Editing a nanobody against a DUF1476 protein

The target was a DUF1476 domain-containing protein from the bacterial family Caulobacteraceae. Its binding site spanned two helical stretches and their adjoining loops, with hydrophobic side chains set among charged and polar ones.

Target sequence: MSTFDDRERGFERKFALDQEQEFTASVRRNRALGQWAAGLMGLQGGHVDEYAQAVVKSDFELPGDEDVLRKVFEDLKGSGVTITEGEVRMKMAELLAQAREGVRKGD

Starting binder, a nanobody of 117 residues: EVQLVESGGGLVQPGRSLTLSCAASGFPFDNYIMGWYRQAPGKQRELVAAILVKKAFYADSVKGRFTISRDNAKNSIYLQMNSLRPEDTALYYCAAMDILTLRYDYWGQGTQVTVSS

In silico complex, binder last:
């Protein structure tokens, strides 16, 4: 077996998560997204925690993660934060990648 | 005192159904992700289904056959298990994850499900 074959298989295994890990990563991503958005809205103390909880809870109401995007984007707009839906979607992807990596490492 | 108490397990034939219940007390139930885990002898514990509000997550091995539900008024979750297979034989645990810390703070003692001819 060549070094290339081993490297490719190892790469695929490094990015593969089981279903529990994907679930955990999704929850971590949503909490981090809520904390990030709370910061942009100027929330402090327990209000950050309350908002992060609300963001995590929104992902469990509708299929996929569109309900999370809609909630966070609408809340940011309503608070006067200048941001696009595309920018929020990009942040969600960044935070999911970070959450997946943390779950893979056992954090 | 926190308690998670599972019930509804038993011995059933393949293809039959069971409903598991988990009654919770002693913590702010609404702020927890509730889930069912199972562990077969000699195997690692695995997530079966999880639910927070209405949206549920299912392991691929049970998708389409199992349904998790939640009743906040009764501080309870349920697992409807249809089309049971011998591979579903396990000790089933109720578990609670705090949505802020993302830690599993509480686990039940489990209820045994045995699927056999």
């Amino acid at each position: 077996m060549s070094t290339f074959d081993d490297r490719e298989r190892g790469f695929e295994r490094k990015f593969a998560l089981d279903q529990e890990q994907e679930f955990t990563a999704s929850v971590r991503r949503n909490r981090a997204l809520g904390q990030w958005a709370a910061g942009l809205m100027g929330l402090q103390g327990g209000h950050v925690d309350e908002y992060a909880q609300a963001v995590v809870k929104s992902d469990f109401e509708l299929p996929g993660d569109e309900d999370v995007l809609r909630k966070v984007f609408e809340d940011l707009k309503g608070s006067g934060v200048t941001i696009t839906e595309g920018e929020v979607r990009m942040k969600m992807a960044e935070l999911l990648a970070q959450a997946r990596e943390g779950v893979r490492k056992g954090d | 005192e926190v308690q998670l108490v599972e019930s509804g397990g038993g011995l059933v034939q393949p293809g039959r159904s069971l409903t598991l219940s988990c009654a919770a007390s002693g913590f702010p139930f609404d702020n927890y992700i509730m889930g069912w885990y199972r562990q077969a002898p000699g195997k690692q514990r695995e997530l079966v289904a999880a639910i927070l509000v209405k949206k549920a997550f299912y392991a691929d091995s049970v998708k389409g056959r199992f349904t998790i539900s939640r009743d906040n008024a009764k501080n309870s979750i349920y697992l409807q298990m249809n089309s049971l297979r011998p591979e579903d034989t396990a000790l089933y645990y109720c578990a609670a994850m705090d949505i802020l810390t993302l830690r599993y703070d509480y686990w039940g003692q489990g209820t045994q499900v045995t699927v056999s001819s």

All structures and binding effects described here were computed, not measured. Residues are numbered sequentially along each chain, without an antibody numbering scheme.

In the starting model, the binder's three variable loops shared the site. CDR1 touched target Phe23, Val27, Lys57 and Phe60, CDR2 gathered around target Phe60 and the loop beyond it, and CDR3 reached both helical stretches. The binder's framework met target Gln19, Glu20 and Phe23. Each mutant was made from, and compared with, the best design so far, called the parent sequence.

The short version for Ala59 to Asp with Thr101 to Gln: likely no change in binding. Binder Ala59 had only grazed target Gln19, and aspartate found no lasting partner. Position 101 brushed target Arg31 with either side chain. Both positions were peripheral, which probably explained the tolerance, and neither edit was kept.

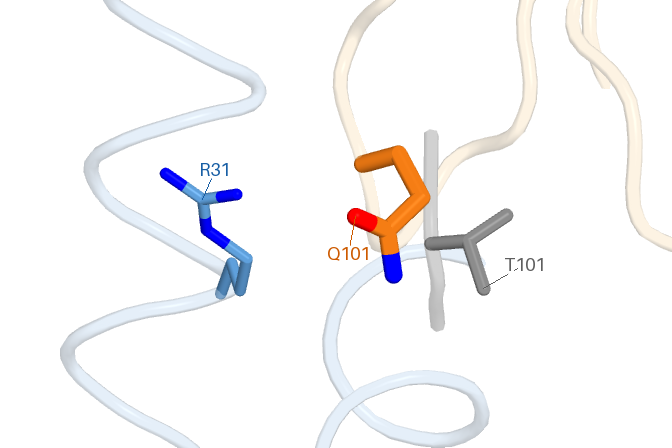
Binder Thr101 to Gln beside target Arg31, with the old side chain gray, the new one orange and target residues blue. Only one of the repeated predictions is pictured each time, with dashes for its possible hydrogen bonds; the discussion ignores those that don't recur across predictions.

Our model estimated that Ala50 to Tyr left binding about the same. This CDR2 position still rested on target Phe23, and the tyrosine added packing against target Glu20 and a hydrogen bond to its backbone. However, binder Tyr37 lost its own hold on that glutamate, so gain and loss may have cancelled. Alanine stayed.

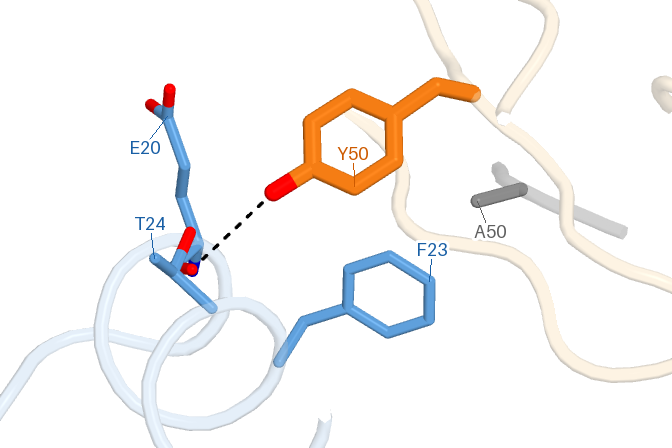
Binder Ala50 to Tyr with target Glu20, Phe23 and Thr24.

When Leu102 was changed to Phe, predicted binding went up. Both side chains lay against target Val27, Arg28 and Arg31 from CDR3. Arginine has a hydrocarbon stem and a flat charged end, and an aromatic ring may have covered these better than leucine did. Binder Leu100 also gained packing on target Arg31, although some packing was lost elsewhere. This mutant became the parent sequence.

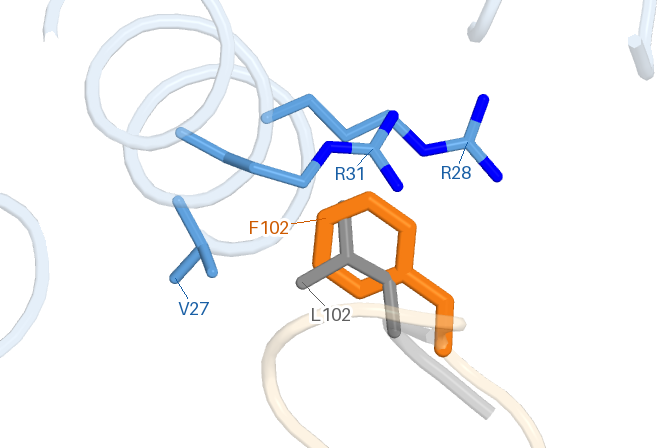
Binder Leu102 to Phe with target Val27, Arg28 and Arg31.

Introducing Val53 to Ile and Lys55 to Asn gave a predicted decline in binding. In CDR2, position 53 kept contact with target Phe60 but left target Lys57. Position 55 exchanged a salt bridge to target Asp59 for packing on Phe60. Losing the charge pair was a plausible cause, though the edits were not tested separately. Both were dropped.

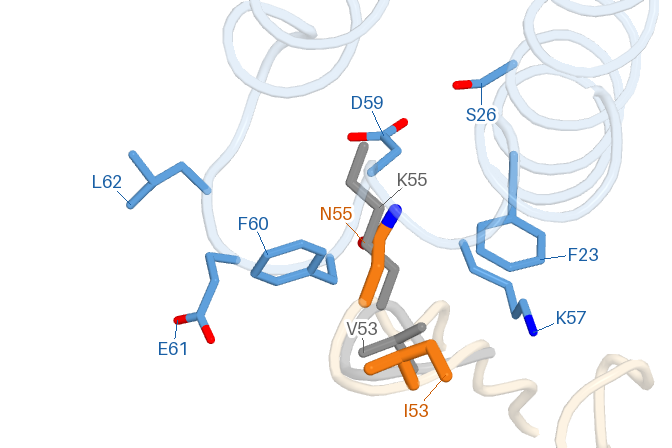
Binder Val53 to Ile and Lys55 to Asn near target Lys57, Asp59 and Phe60.

The mutant Asn31 to Ser had greatly diminished binding in the model. Asparagine in CDR1 had hydrogen-bonded to target Lys57, whereas the shorter serine hardly reached it. The salt bridge from binder Lys55 also disappeared, and new backbone hydrogen bonds to target Phe60 apparently did not compensate. Asparagine was retained.

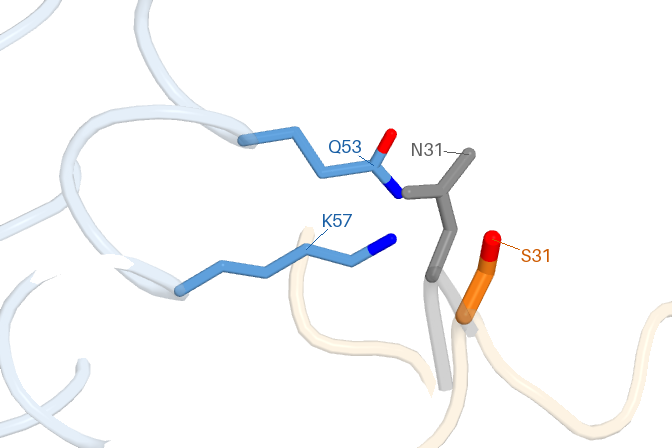
Binder Asn31 to Ser with target Gln53 and Lys57.

The short version for Asp30 to Gln with Phe57 to Lys: likely much worse binding. Position 30 lost only a faint contact with target Lys57. Binder Phe57 had rested on target Gln19 and Phe23; its replacement lay against target Phe23 and Phe60 and formed a salt bridge with Asp59, while the binder shifted on the site. The ring may have helped to seat CDR2. Neither edit went forward.

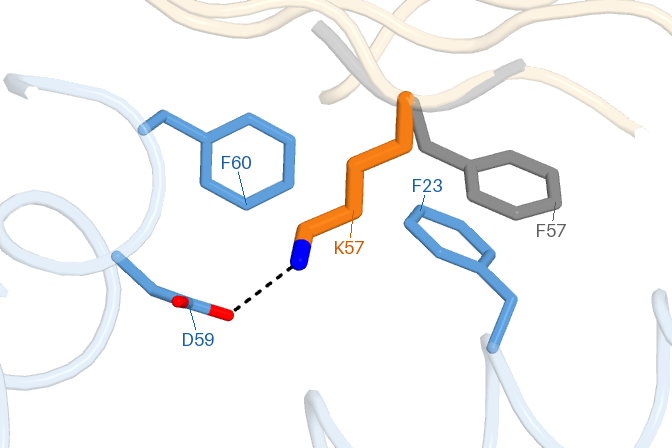
Binder Phe57 to Lys with target Phe23, Asp59 and Phe60, the old binder overlaid on the new pose.

Our model estimated that Asp30 to Gly diminished binding. Aspartate had only skimmed target Lys57, and the glycine backbone gained a hydrogen bond to it, so the contacts did not explain the decline. Glycine might have made CDR1 too flexible. The parent sequence stood.

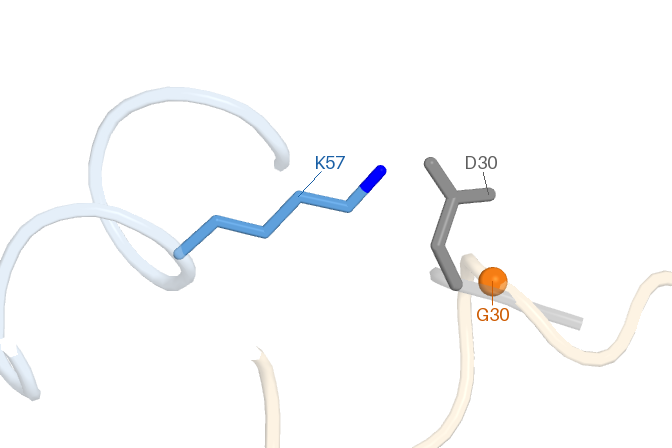
Binder Asp30 to Gly beside target Lys57.

When Leu100 was changed to Tyr, predicted binding went down sharply. This CDR3 residue kept its backbone hydrogen bond to target Arg31 and its packing on Arg31, Asp49 and Gln53, and added a hydrogen bond to Gln53. Yet CDR2 lost packing on target Val56, Lys57 and Glu61, suggesting that the larger ring was accommodated at another loop's expense. The edit was discarded.

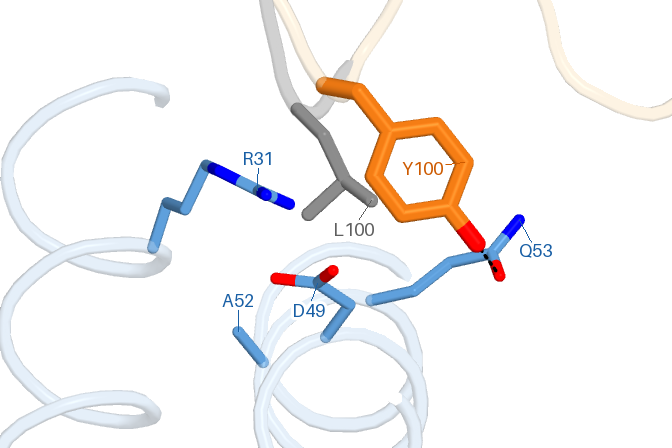
Binder Leu100 to Tyr with target Arg31, Asp49, Ala52 and Gln53.

Introducing Asn31 to Asp brought a large decline in computed binding. The hydrogen bond to target Lys57 became a salt bridge, while binder Leu100 lost packing on target Arg31 and Asp49. A charged group pays heavily for shedding water, and the bridge may not have repaid that cost. As with serine, asparagine was preferred and kept.

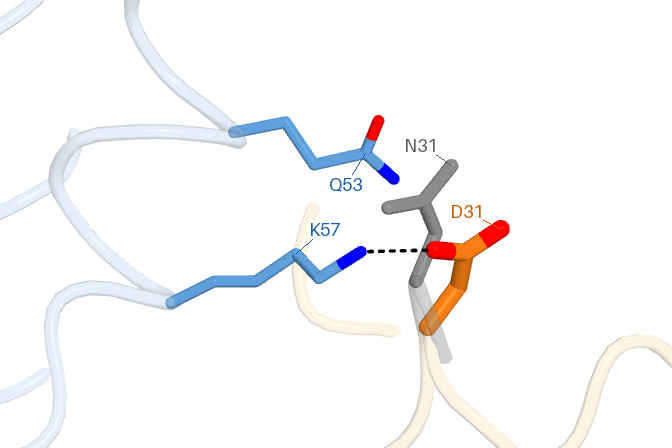
Binder Asn31 to Asp with target Gln53 and Lys57.

The mutant combining Leu52 to Asp and Lys54 to Asp had greatly diminished predicted binding. These residues had leaned on target Val56 and Glu61, respectively, but the edited binder could not be placed reliably. Negative charges beside a hydrophobic residue and an acidic one were plausibly unfavorable. Both edits were rejected.

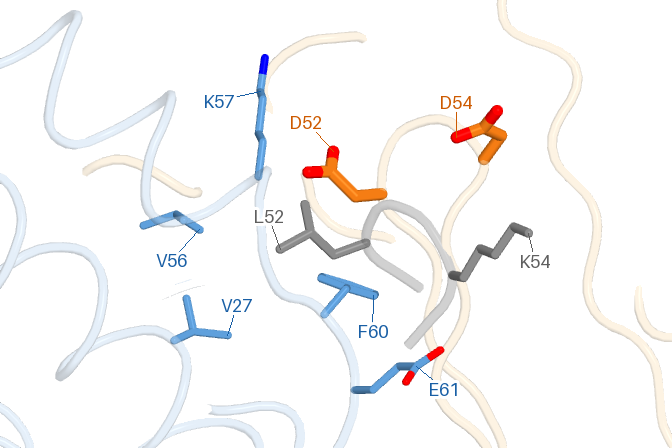
Binder Leu52 to Asp and Lys54 to Asp with target Val56, Phe60 and Glu61.

The short version for Leu52 to Trp with Val53 to Gly: likely far worse binding. The original pair had covered target Val56, Lys57 and Phe60, and again no trustworthy arrangement emerged for the mutant. Tryptophan may have crowded the site, or glycine may have removed needed packing. The parent sequence was unchanged.

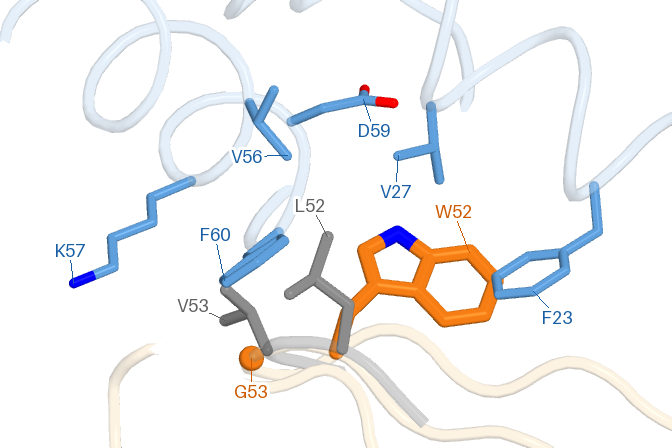
Binder Leu52 to Trp and Val53 to Gly with target Val56, Lys57 and Phe60.

Our model estimated that Asp30 to Thr with Phe102 to Ile boosted binding. Position 30 remained at the fringe of target Lys57, and isoleucine met the same target Val27, Arg28 and Arg31. Binder Ile33, Tyr37 and Leu47 regained packing on target Phe60, Glu20 and Phe23, respectively. The binder may have sat more evenly, though neither edit could be credited alone. Both entered the parent sequence.

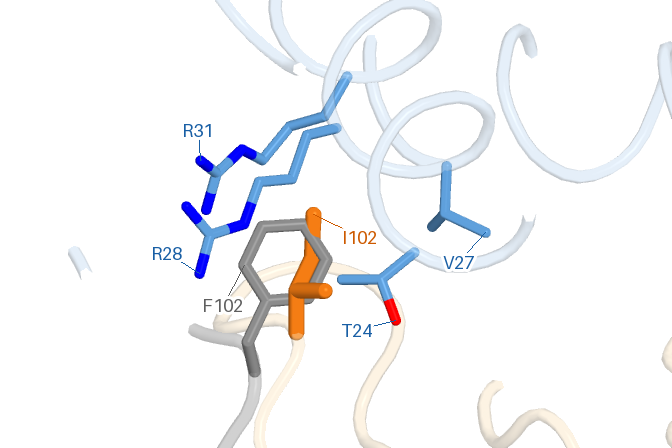
Binder Phe102 to Ile with target Thr24, Val27, Arg28 and Arg31.

When Lys55 was changed to Val and Ile99 to His, predicted binding fell steeply. Lys55 had formed a salt bridge with target Asp59 and hydrogen bonds to the backbone of Asp59, Phe60 and Gly64. Binder Ile99 had nestled against target Gln53, Val56 and Lys57. The mutant's placement was too uncertain to read contacts from, but valine could not supply the charge, and histidine was more polar than isoleucine. Neither was kept.

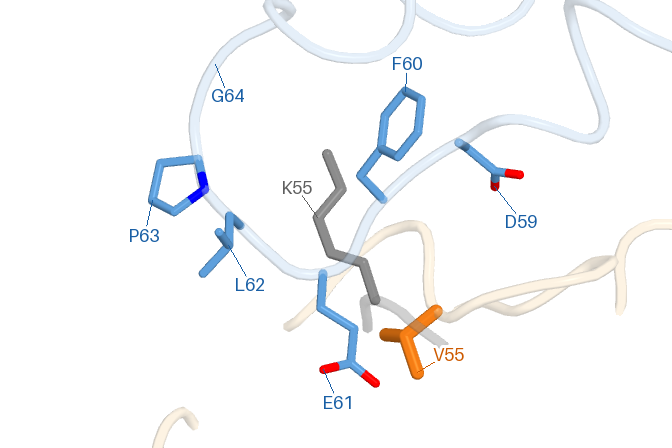
Binder Lys55 to Val beside target residues Asp59 through Gly64.

Introducing Ile99 to Val and Leu100 to Val gave a decline in modelled binding. Val99 lost target Val56 and Lys57 and scarcely reached Gln53. Binder Val100 kept the backbone bond to target Arg31 and packing on Gln53, but lost Asp49. The shortened CDR3 side chains probably covered the helix less well, and the mutant was set aside.

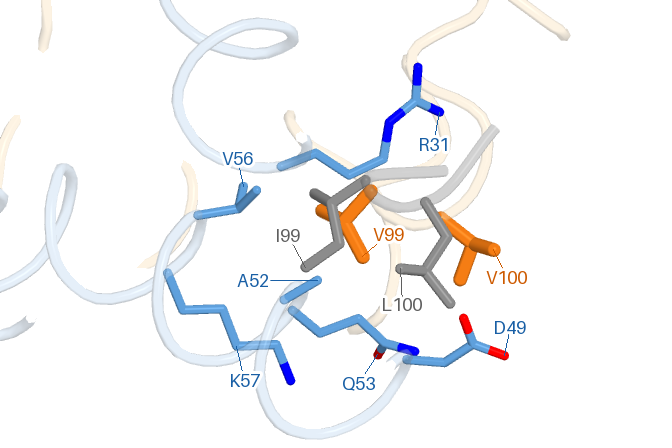
Binder Ile99 to Val and Leu100 to Val with target Arg31, Asp49, Gln53, Val56 and Lys57.

In the mutant Thr30 to Gln with Ile33 to Gln, predicted binding was roughly preserved. Position 30 stayed marginal, while position 33 kept target Phe23 but gave up Val27 and Phe60. New packing by binder Leu52 and Lys55 on target Phe23 may have offset losses here and nearby. The edits were not adopted.

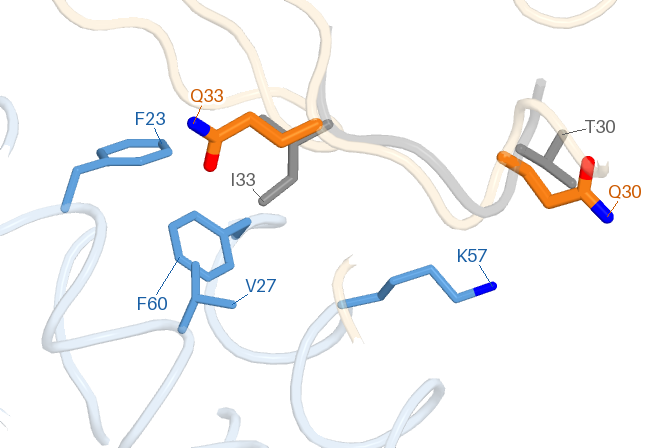
Binder Thr30 to Gln and Ile33 to Gln with target Phe23, Val27, Lys57 and Phe60.

The short version for Val53 to Leu with Leu100 to Ser: likely better binding. Leu53 touched target Lys57, Phe60 and Glu61 as valine had, perhaps more snugly. Binder Ser100 lost target Asp49 but kept packing on Gln53 and the backbone bond to Arg31. Elsewhere, binder Arg45 gained a salt bridge to target Glu20 and binder Ile102 a backbone hydrogen bond to target Arg28, while binder Asn31 and Tyr37 lost their hydrogen bonds. The gain could not be assigned to either edit, and both joined the parent sequence.

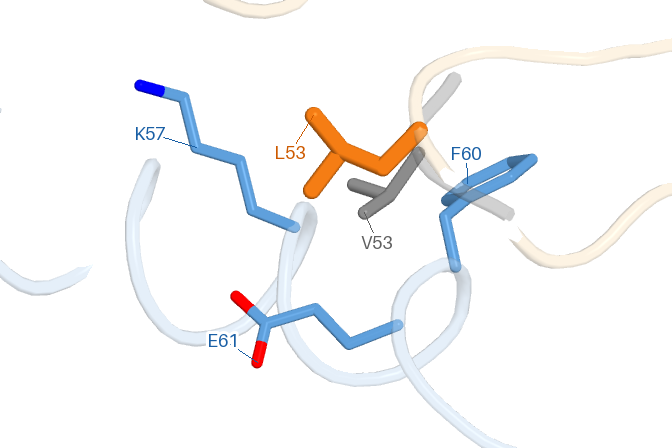
Binder Val53 to Leu with target Lys57, Phe60 and Glu61.

Our model estimated that Lys55 to Pro with Met97 to Phe greatly diminished binding. Phe97 in CDR3 settled on target Val27, which methionine had only grazed, but Pro55 made no stable contact, and binder Lys54 lost its backbone bond to target Phe60. Proline lacks both a charge and a backbone amide hydrogen, so it probably undid the grip on the target loop. Both edits were dropped.

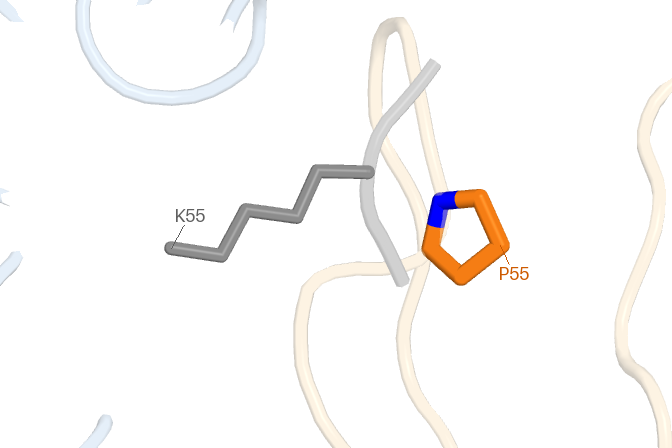
Binder Lys55 to Pro, the old binder overlaid on the new pose, with no target residue near enough to draw.

When Ile99 was changed to Asn, predicted binding dropped a long way. Asparagine still touched target Gln53 and Val56 but lost Lys57, and binder Lys55 lost its hydrogen bond to target Gly64. This single edit suggested that position 99 needed hydrophobic bulk, consistent with the mutants containing histidine and valine there. Isoleucine stayed.

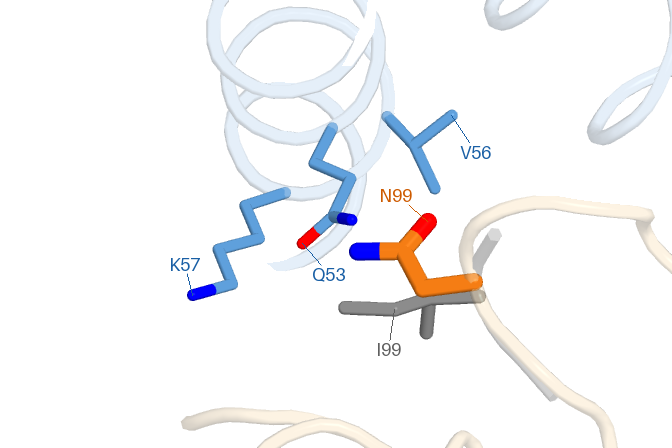
Binder Ile99 to Asn with target Gln53, Val56 and Lys57.

The best design overall carried Asp30 to Thr, Val53 to Leu, Leu100 to Ser and Leu102 to Ile, the last by way of phenylalanine. It was predicted to bind far better than the starting binder, and its interface was modelled with confidence.

Final sequence: EVQLVESGGGLVQPGRSLTLSCAASGFPFTNYIMGWYRQAPGKQRELVAAILLKKAFYADSVKGRFTISRDNAKNSIYLQMNSLRPEDTALYYCAAMDISTIRYDYWGQGTQVTVSS

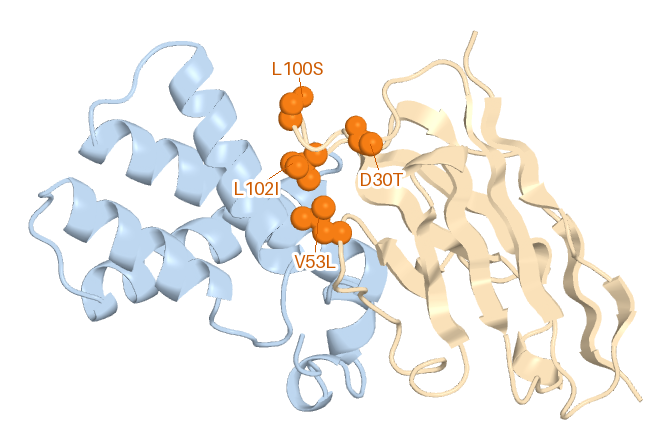
The final complex, with the target pale blue, the binder pale orange and side chains that differ from the start as orange spheres.

The predictions favored a binder that laid hydrophobic side chains along the target's helices: Leu52 and Leu53 against target Lys57 and Phe60, Phe57 against target Phe23, Ile99 against target Gln53, Val56 and Lys57, and Ile102 against target Val27, Arg28 and Arg31. They also favored binder Lys55, pairing with target Asp59 and bonding to the adjoining backbone, although the evidence for positions 52 to 57 came from paired edits. Binder position 100 could be as small as serine, since its backbone made the bond to target Arg31. Asparagine was preferred at binder position 31, even though its hydrogen bond was absent from the final model.

The predictions disfavored glycine at binder position 30, serine or aspartate at 31, tyrosine at 100 and a polar or shorter side chain at 99. They also went against mutants that made CDR2 acidic at 52 and 54, paired Trp52 with Gly53, or gave up Lys55 or Phe57. An added hydrogen bond or salt bridge was not enough by itself to improve predicted binding.